Predicted effects of mutations in a nanobody against the flagellar chaperone FliT

The surface covered by this binder is a mostly helical patch of FliT from unclassified Shewanella, where the broad, greasy faces of tryptophan and leucine sit among polar glutamine, threonine and aspartate side chains, with short loops at the edge. FliT is the flagellar chaperone that escorts the filament-cap protein FliD. The sequence used may be a single domain of the protein.

Target, FliT: MTSQQSALAQVNQDVAATLAALANTPSEDVNSDDLVSKLQELSLQRQNILDVLLADETLTDVSFWQEQWQLTQTFSQGAIEARDHRQSLLHAGRQTTRHINMYQSIDDNR

The binder is a nanobody of 114 residues, a single antibody domain that reaches its target through three loops, CDR1, CDR2 and CDR3. Residues are numbered sequentially along each chain.

Starting nanobody: DVQLQESGGGLVQAGGSLRLSCAASGSIFNFLAMGWWRQAPGKEREFVARITSGGTTYLADSVKGRFTISIDSAENTLALQMNRLKPEDTAVYYCFALARNEYWGQGTQVTVSS

Computed backbone of the complex, before any changes:
Amino acid sequence: MTSQQSALAQVNQDVAATLAALANTPSEDVNSDDLVSKLQELSLQRQNILDVLLADETLTDVSFWQEQWQLTQTFSQGAIEARDHRQSLLHAGRQTTRHINMYQSIDDNR
Amino acid sequence: DVQLQESGGGLVQAGGSLRLSCAASGSIFNFLAMGWWRQAPGKEREFVARITSGGTTYLADSVKGRFTISIDSAENTLALQMNRLKPEDTAVYYCFALARNEYWGQGTQVTVSS
């Protein structure tokens, strides 16, 4: 496992832990805002590592990429659910700029 | 399942331009990367360009400065803008997506006449 793959594994664990913490934190709690900020930082770090690994023509392990794809779907859904829950509690509004996930929203806007 | 459909190939004079498009199916357009590969007669398939879900692009040395890869959000398509085409660019161009699996299109022919 390369250093970039090890960094990815750590970031994946940190994203999962942050999403779990968000699921257990009331949206009015100040810690909820800190957790959302942490999730955004970790998600950017994760994408940067993925971009580096995706540029590596020698990394052809299909099961590795299938795992990363599945994790991306899981994290994206968790992030969407956390944001929708907070908006629902604060304003009863359900209007979101949501695409598939927060990072897909940024990609779609480009 | 993901289905990829290329369009935009054809015959063009050297120095000309073509724009290839690749339509991908539905909401499973959640990819890790998408790109273009090409295969000329009698040659091995070669990498042309890639774009990641994070928006990072990579192009083969032979096409840098001439080709641009992008995703058109409004049309939900992958595009390859090919400028200053050379006879050496003649090939079948394949759309590729890395998502749950590796997905390939059927290919579109690009022919550059001298």

All structures and outcomes here were computed, not measured; the effects described are probable, but none has been verified.

In the starting model, CDR1 placed Leu32 against target Leu54, Trp65 and Trp69, with Ala33 also on Leu54 and the backbone of Asn30 hydrogen-bonded to Trp69. In CDR2, Arg50 formed a salt bridge with target Glu57 and a hydrogen bond to the backbone of Leu54, Thr52 and Thr56 hydrogen-bonded to Asp51, and Ser53 to Gln47. In CDR3, Leu98 lay on Trp65, Ala99 and Arg100 lay on Trp69, and Asn101 hydrogen-bonded to Gln66. Each candidate was compared with the working design, meaning the best so far, and its mutations were kept only if it ranked higher.

The first candidate carried two CDR3 mutations, L98F and R100H, and scored far below the working design. Leu98 had rested on target Trp65 and Arg100 on Trp69; with both replaced, the model found no reliable placement for the loop. The wider, rigid phenylalanine ring may have fitted poorly, though the pair cannot be separated.

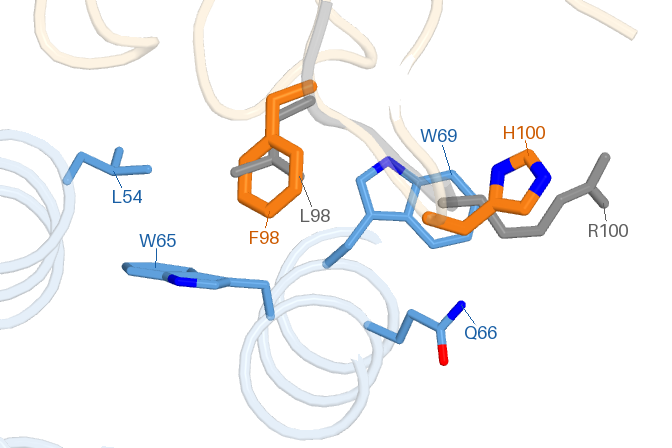
L98F and R100H near target Leu54, Trp65, Gln66 and Trp69, with old side chains in gray, new ones in orange and target residues in blue. Each close-up shows one of several predicted models, with close polar atoms joined by dashes; the text counts only contacts that most of the models share.

A second candidate combined A99F with R100F, and its predicted binding was much weaker. Both original residues had contacted target Trp69, a surface that might seem to invite aromatic partners, yet no dependable pose emerged. Two bulky rings side by side were probably too much for the space.

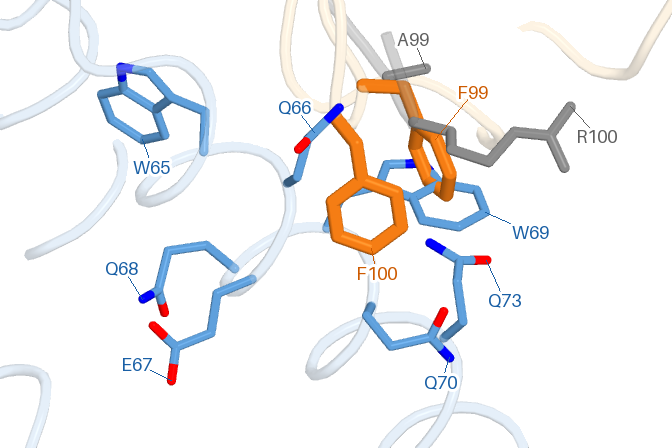
A99F and R100F, laid onto the earlier design's pose, near target Trp65, Gln66 and Trp69.

Next came T56H in CDR2 with A99M and N101D in CDR3, a candidate far less likely to bind, by the model. His56 kept the hydrogen bond to target Asp51 but lost the closer packing there, while Met99 still touched Trp69 and Asp101 still hydrogen-bonded to Gln66. The whole binder moved, and Asn30 picked up Thr72 and Ser76. With most named contacts preserved, the contacts alone do not explain so large a fall.

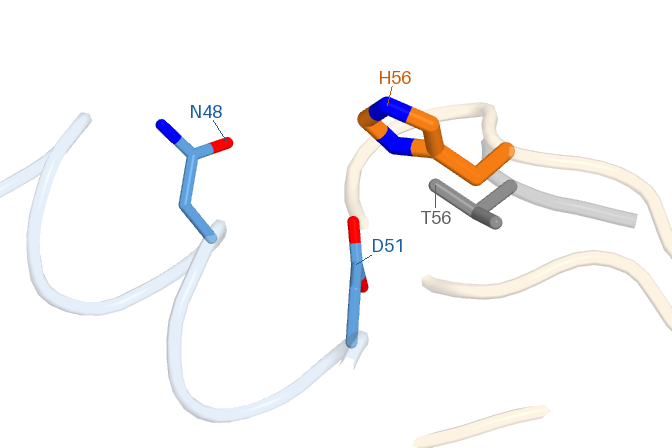
T56H near target Asn48 and Asp51.

The candidate with S53R, G54A and R100K ranked lower, by a plain margin rather than a large one. Arg53 gave up the hydrogen bond from Ser53 to target Gln47 and lay against Thr72 instead; Ala54 now pressed on Gln47, and Lys100 stayed on Trp69. Leu32 exchanged Leu54 for Gln68. Losing a polar bond and a greasy contact may account for the drop.

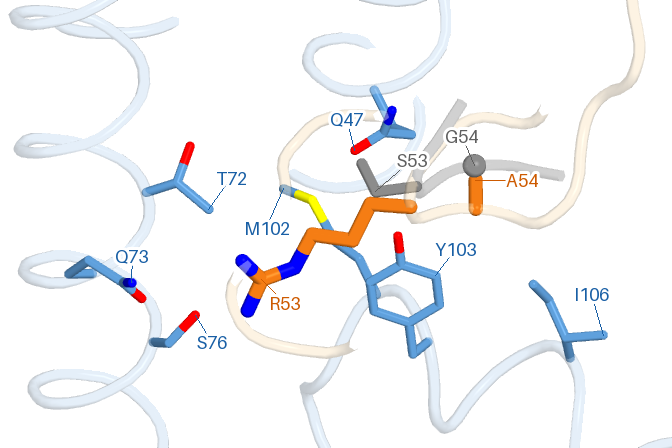
S53R and G54A near target Gln47, Thr72 and Gln73.

Three CDR2 mutations followed, S53Y, G55A and Y58I, and predicted affinity fell sharply. Ser53 had bonded to target Gln47, Gly55 had no lasting contact and Tyr58 only grazed Glu57. None of the replacements could be placed with confidence. The large tyrosine in place of a small serine is one plausible cause among the three.

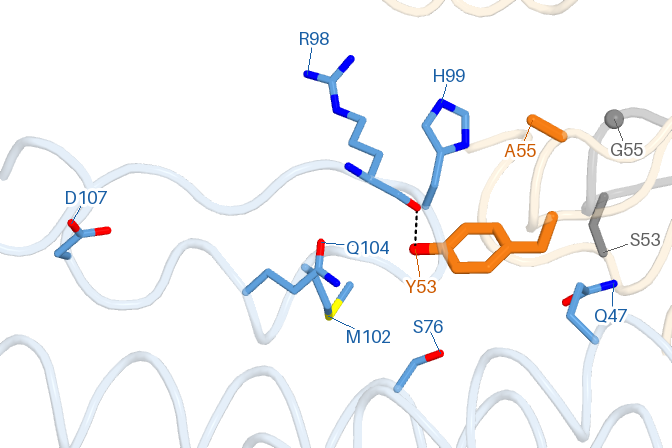
S53Y and G55A near target Gln47, Ser76, Arg98 and His99.

A candidate with A99G, R100E and E102N, all in CDR3, ranked higher and became the working design. Gly99 made only a light contact with target Trp69, whereas Glu100 stayed against that tryptophan and its backbone gained a hydrogen bond to Gln66. Position 102 touched nothing consistently before or after. Leu32 moved from Leu54 to Gln68. Less bulk at position 99 may have let the loop settle, but the three mutations were not tested apart.

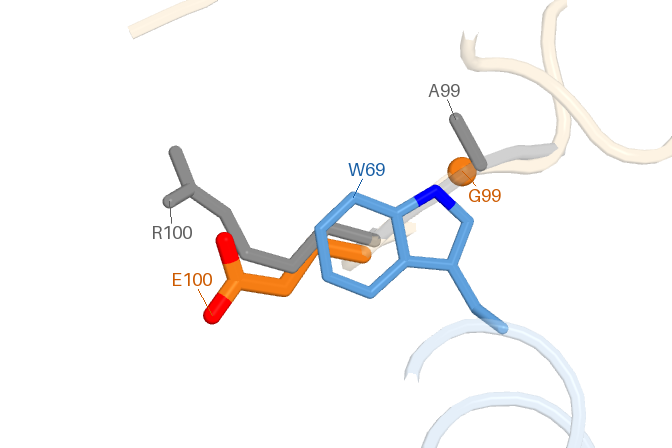
A99G and R100E near target Trp69.

The following candidate altered the same two neighbors again, with G99R and E100G, and scored far below the working design. Arg99 lay across target Trp69, but Gly100 lost both its packing there and the backbone hydrogen bond to Gln66, making only light contact with Val62, Trp65 and Gln66. The pose shifted and Ala33 left Leu54. A long side chain at 99 and none at 100 appears to be a poor arrangement for this loop.

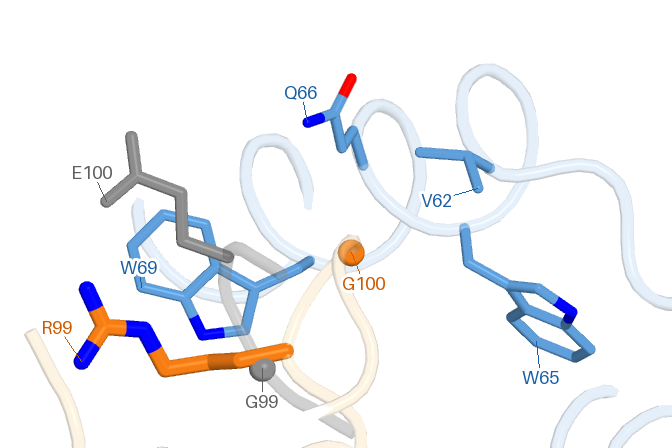
G99R and E100G, with the old binder laid onto the new pose, near target Val62, Trp65, Gln66 and Trp69.

N30Q in CDR1 was then paired with T56I in CDR2. Predicted binding was stronger, and both mutations were carried forward. Gln30 kept the backbone hydrogen bond to target Trp69, as expected of a bond that does not involve the side chain. Ile56 lost the hydrogen bond to Asp51 but still packed there. The listed contacts do not show why this was an improvement, nor which mutation mattered. In the new working design Leu32 touched Leu54, Trp65, Gln68, Trp69 and Thr72, and Tyr58 hydrogen-bonded to the backbone of Asp51 and packed on Ala55.

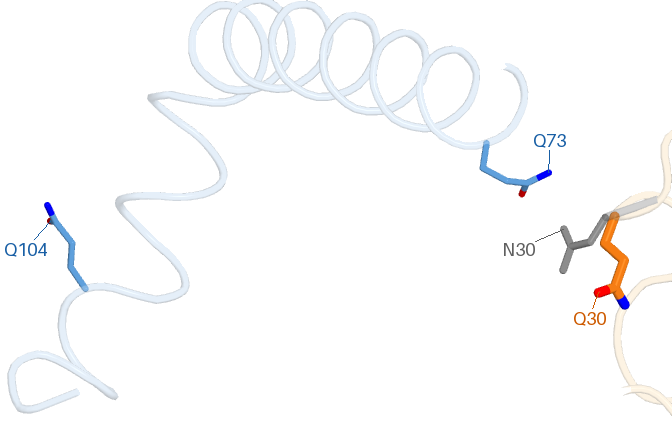
N30Q near target Gln73 and Gln104.

With L32N and G54K, the next candidate was much less likely to bind, by the model. Leu32 had sat among five target residues, including both tryptophans, while Gly54 merely brushed Gln47 and Asp51. Neither new residue could be placed reliably. Polar asparagine is a weak substitute for leucine on a greasy surface, although the added lysine may have contributed.

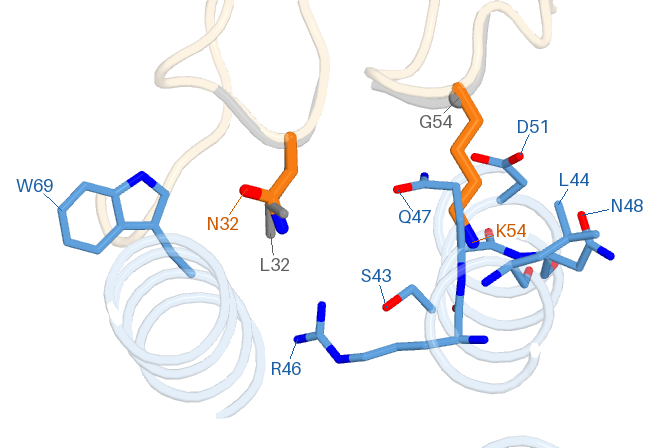
L32N and G54K, laid onto the earlier design's pose, near target Gln47, Asp51 and Trp69.

S53N and L98F together gave a candidate that ranked far lower. Ser53 had held target Gln47 by a hydrogen bond and Leu98 had covered Trp65; the model could not settle either replacement. Phenylalanine at 98 had already appeared in a failed pair, so its rigid ring is again a reasonable suspect, though not a proven one.

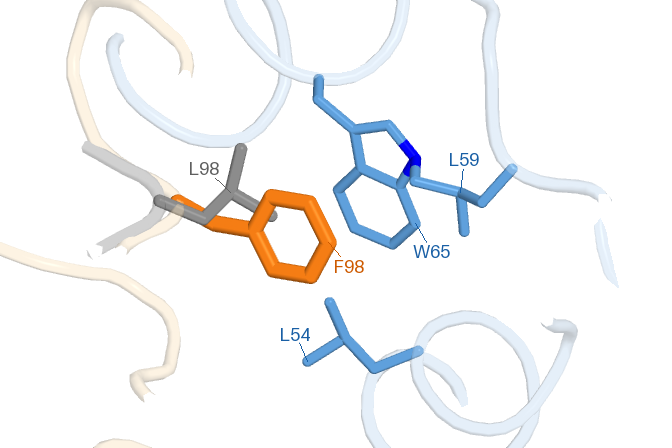
L98F near target Leu54, Leu59 and Trp65.

L32E was tried with G99P, and predicted affinity fell by a large margin. The glutamate would have put a negative charge where Leu32 met Leu54, Trp65 and Trp69 of the target, and proline would have stiffened the loop at flexible Gly99, which only skimmed Trp69. No trustworthy pose resulted. Either change could be to blame.

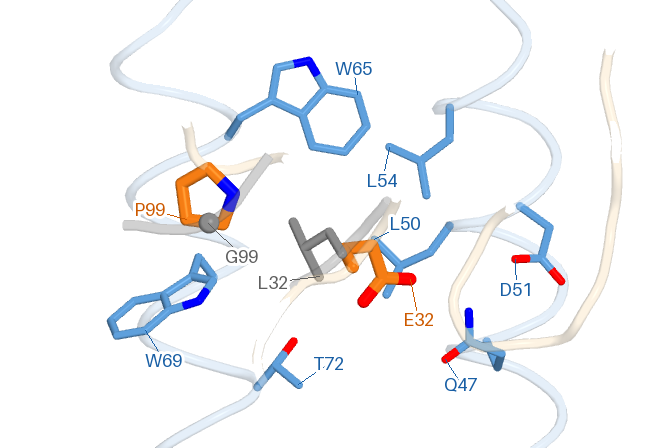
L32E and G99P, laid onto the earlier design's pose, near target Leu54, Trp65, Trp69 and Thr72.

The candidate with R50I, I56V and E100R scored far below its parent. Arg50 had paired with target Glu57 and bonded to the backbone of Leu54, Ile56 had lain on Asp51, and Glu100 had contacted Gln66 and Trp69. All three placements became uncertain. Isoleucine cannot replace the charge of Arg50, which is the clearest loss, but the effects were not isolated.

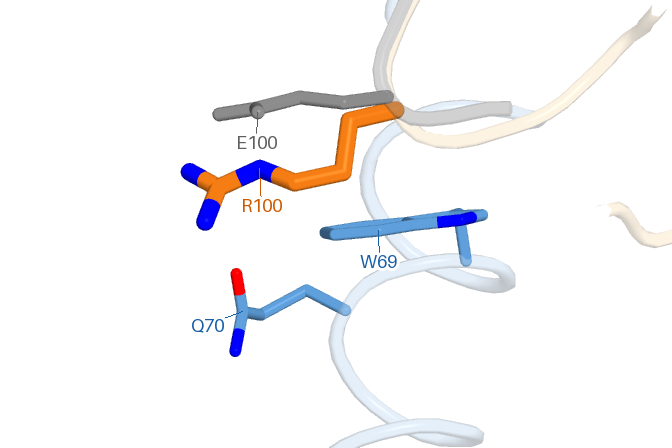
E100R, laid onto the earlier design's pose, near target Trp69 and Gln70.

L32K and G54N made another candidate with much weaker predicted binding. Leu32 again surrendered its contacts with target Leu54, Trp65, Gln68, Trp69 and Thr72, and Gly54 its slight touch on Gln47 and Asp51, without a reliable pose in return. A charged lysine is costly to bury against leucine and tryptophan, which may explain much of the result.

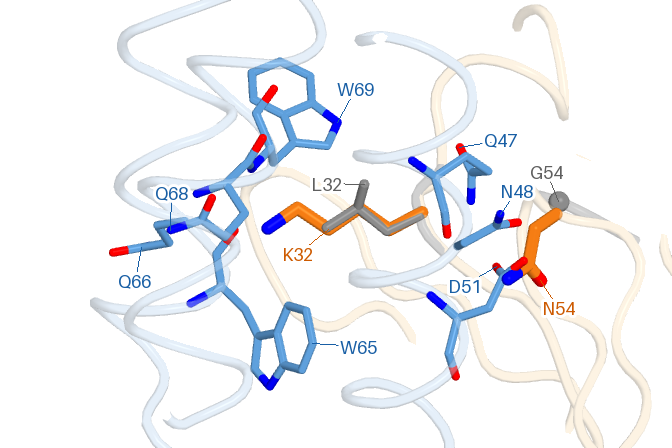
L32K and G54N, laid onto the earlier design's pose, near target Gln47, Asp51, Trp65 and Trp69.

G54K, Y58M and E100H were combined next, and the candidate ranked far lower. Methionine could not reproduce the side-chain hydrogen bond from Tyr58 to the backbone of target Asp51, and Glu100 lost its place beside Gln66 and Trp69. The model gave no firm position for any of the three, so the share of each is unknown.

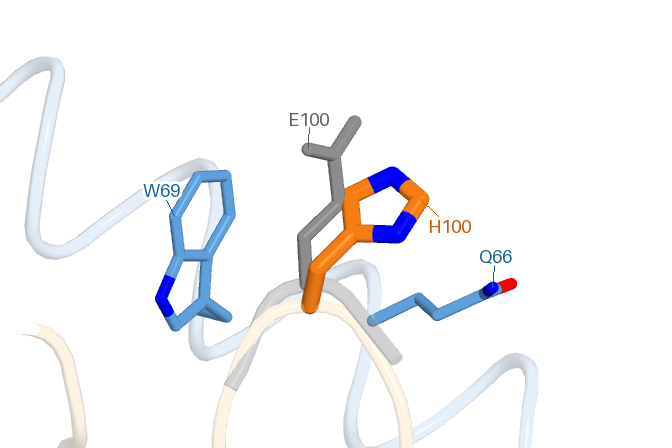
E100H near target Gln66 and Trp69.

In the candidate with T52W, S53Y and Y58L, all in CDR2, predicted binding was far weaker. Thr52 had hydrogen-bonded to target Asp51 and packed on it and Leu54, Ser53 had bonded to Gln47, and Tyr58 had held Asp51 and Ala55. Nothing definite replaced these contacts. Two large aromatic residues probably crowded a site that had held small, polar ones.

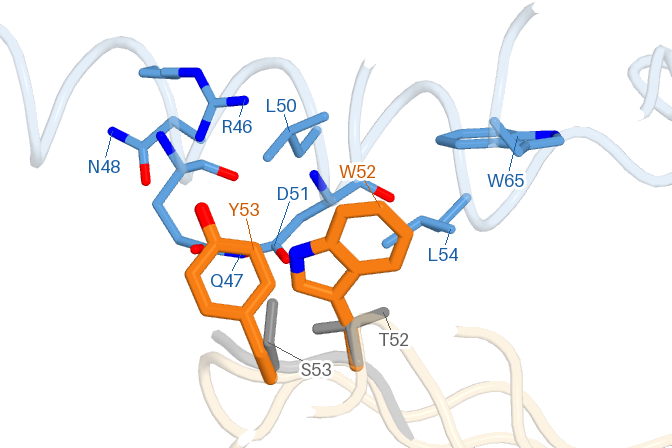
T52W and S53Y, laid onto the earlier design's pose, near target Gln47, Asp51, Leu54 and Trp65.

L32A with Y58T was also far less likely to bind, by the model. Alanine is greasy like leucine but much smaller, so it would leave much of the surface around target Leu54, Trp65 and Trp69 uncovered; threonine is likewise shorter than the tyrosine that had reached Asp51 and Ala55. No confident placement was found for either.

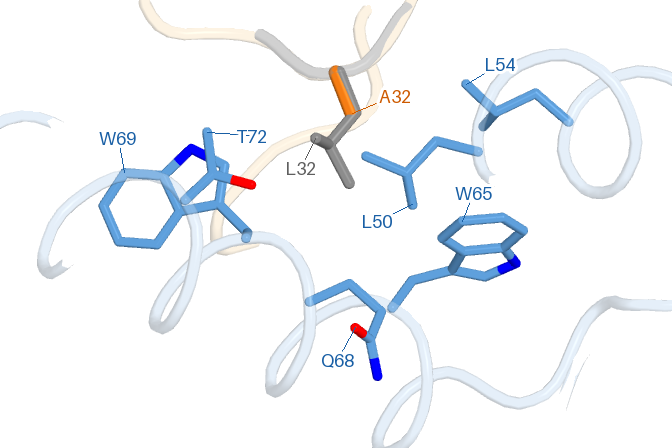
L32A, laid onto the earlier design's pose, near target Leu54, Trp65, Gln68, Trp69 and Thr72.

T52R and L98F produced a candidate that scored far below the working design. Thr52 had bonded to target Asp51 and rested on Leu54, and Leu98 had covered Trp65. An arginine might have been expected to suit the negative charge of Asp51, yet the model found no settled pose; its length may have been the difficulty, with L98F a second possible cause.

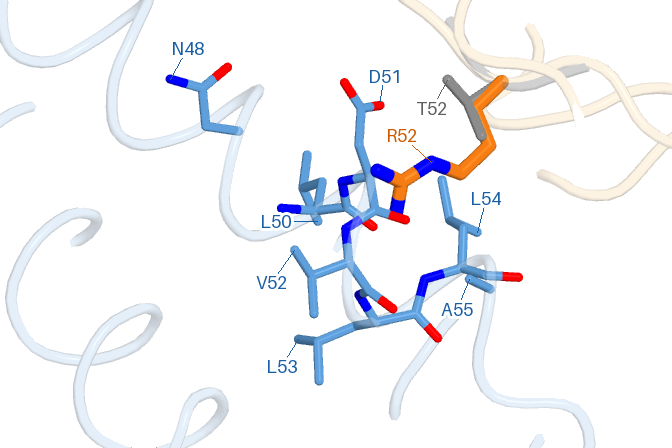
T52R, laid onto the earlier design's pose, near target Asp51, Leu54 and Ala55.

Y58N in CDR2 and N102R in CDR3 formed a candidate that ranked higher and was adopted. Asn58 lost the hydrogen bond to the backbone of target Asp51 and only lightly met Ala55. Arg102 gained slight contacts with Leu59, Thr60 and Trp65, where Asn102 had just reached Val62, and Arg50 now packed on Leu54. The longer arginine may have offset what Tyr58 gave up, but the pair was not separated.

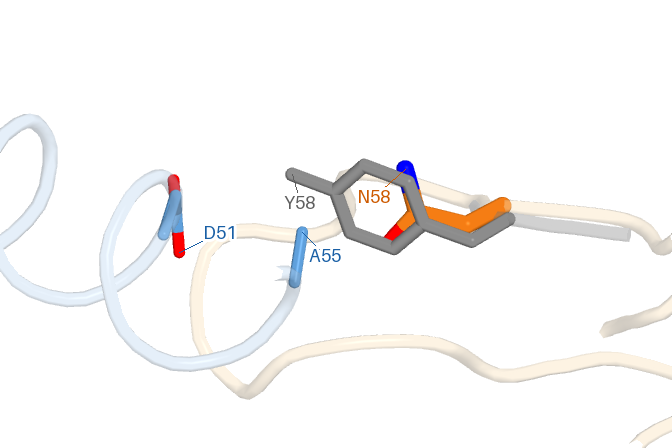
Y58N near target Asp51 and Ala55.

This was the best design overall, and it ranked far above the starting nanobody, with a confidently modelled interface. It carried N30Q, T56I, Y58N, A99G, R100E, E102N followed by N102R, and no other changes.

Final nanobody: DVQLQESGGGLVQAGGSLRLSCAASGSIFQFLAMGWWRQAPGKEREFVARITSGGITNLADSVKGRFTISIDSAENTLALQMNRLKPEDTAVYYCFALGENRYWGQGTQVTVSS

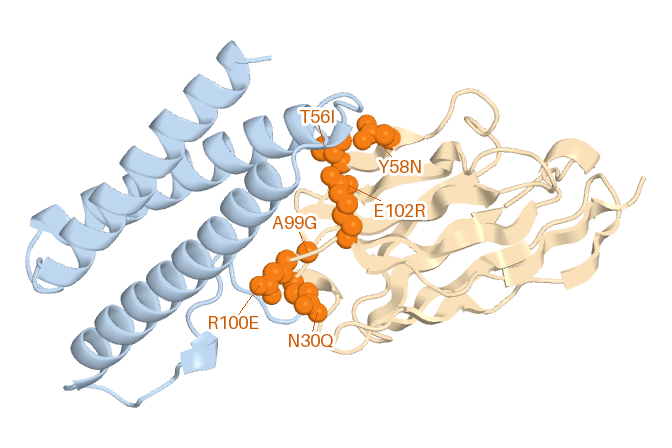
The whole final complex, with the target in pale blue, the binder in pale orange and the side chains that differ from the start as orange spheres.

Taken together, the predictions favor a binder that covers Leu54, Trp65 and Trp69 of FliT with greasy side chains of the right size. Position 32 carries the most contacts and calls for leucine: asparagine, glutamate, lysine and alanine all failed there, though always alongside another mutation. Leucine also looks best at 98, where phenylalanine failed in three different combinations. Position 99 favors glycine, since phenylalanine, methionine, arginine and proline all accompanied large losses. At 100, glutamate beside Trp69 and Gln66 was the only replacement to appear in a better design.

In CDR2, small polar residues are favored at 52 and 53, where threonine meets Asp51 and serine meets Gln47; larger replacements did poorly in every combination. Gly54 is best left alone, and Arg50 is worth keeping, although its one replacement came with two others. Isoleucine at 56, asparagine at 58 and arginine at 102 came with gains that the contacts only partly explain, so they are weaker lessons. The main things to avoid are charge or lost bulk at 32, bulk at 99, and large side chains at 52 and 53.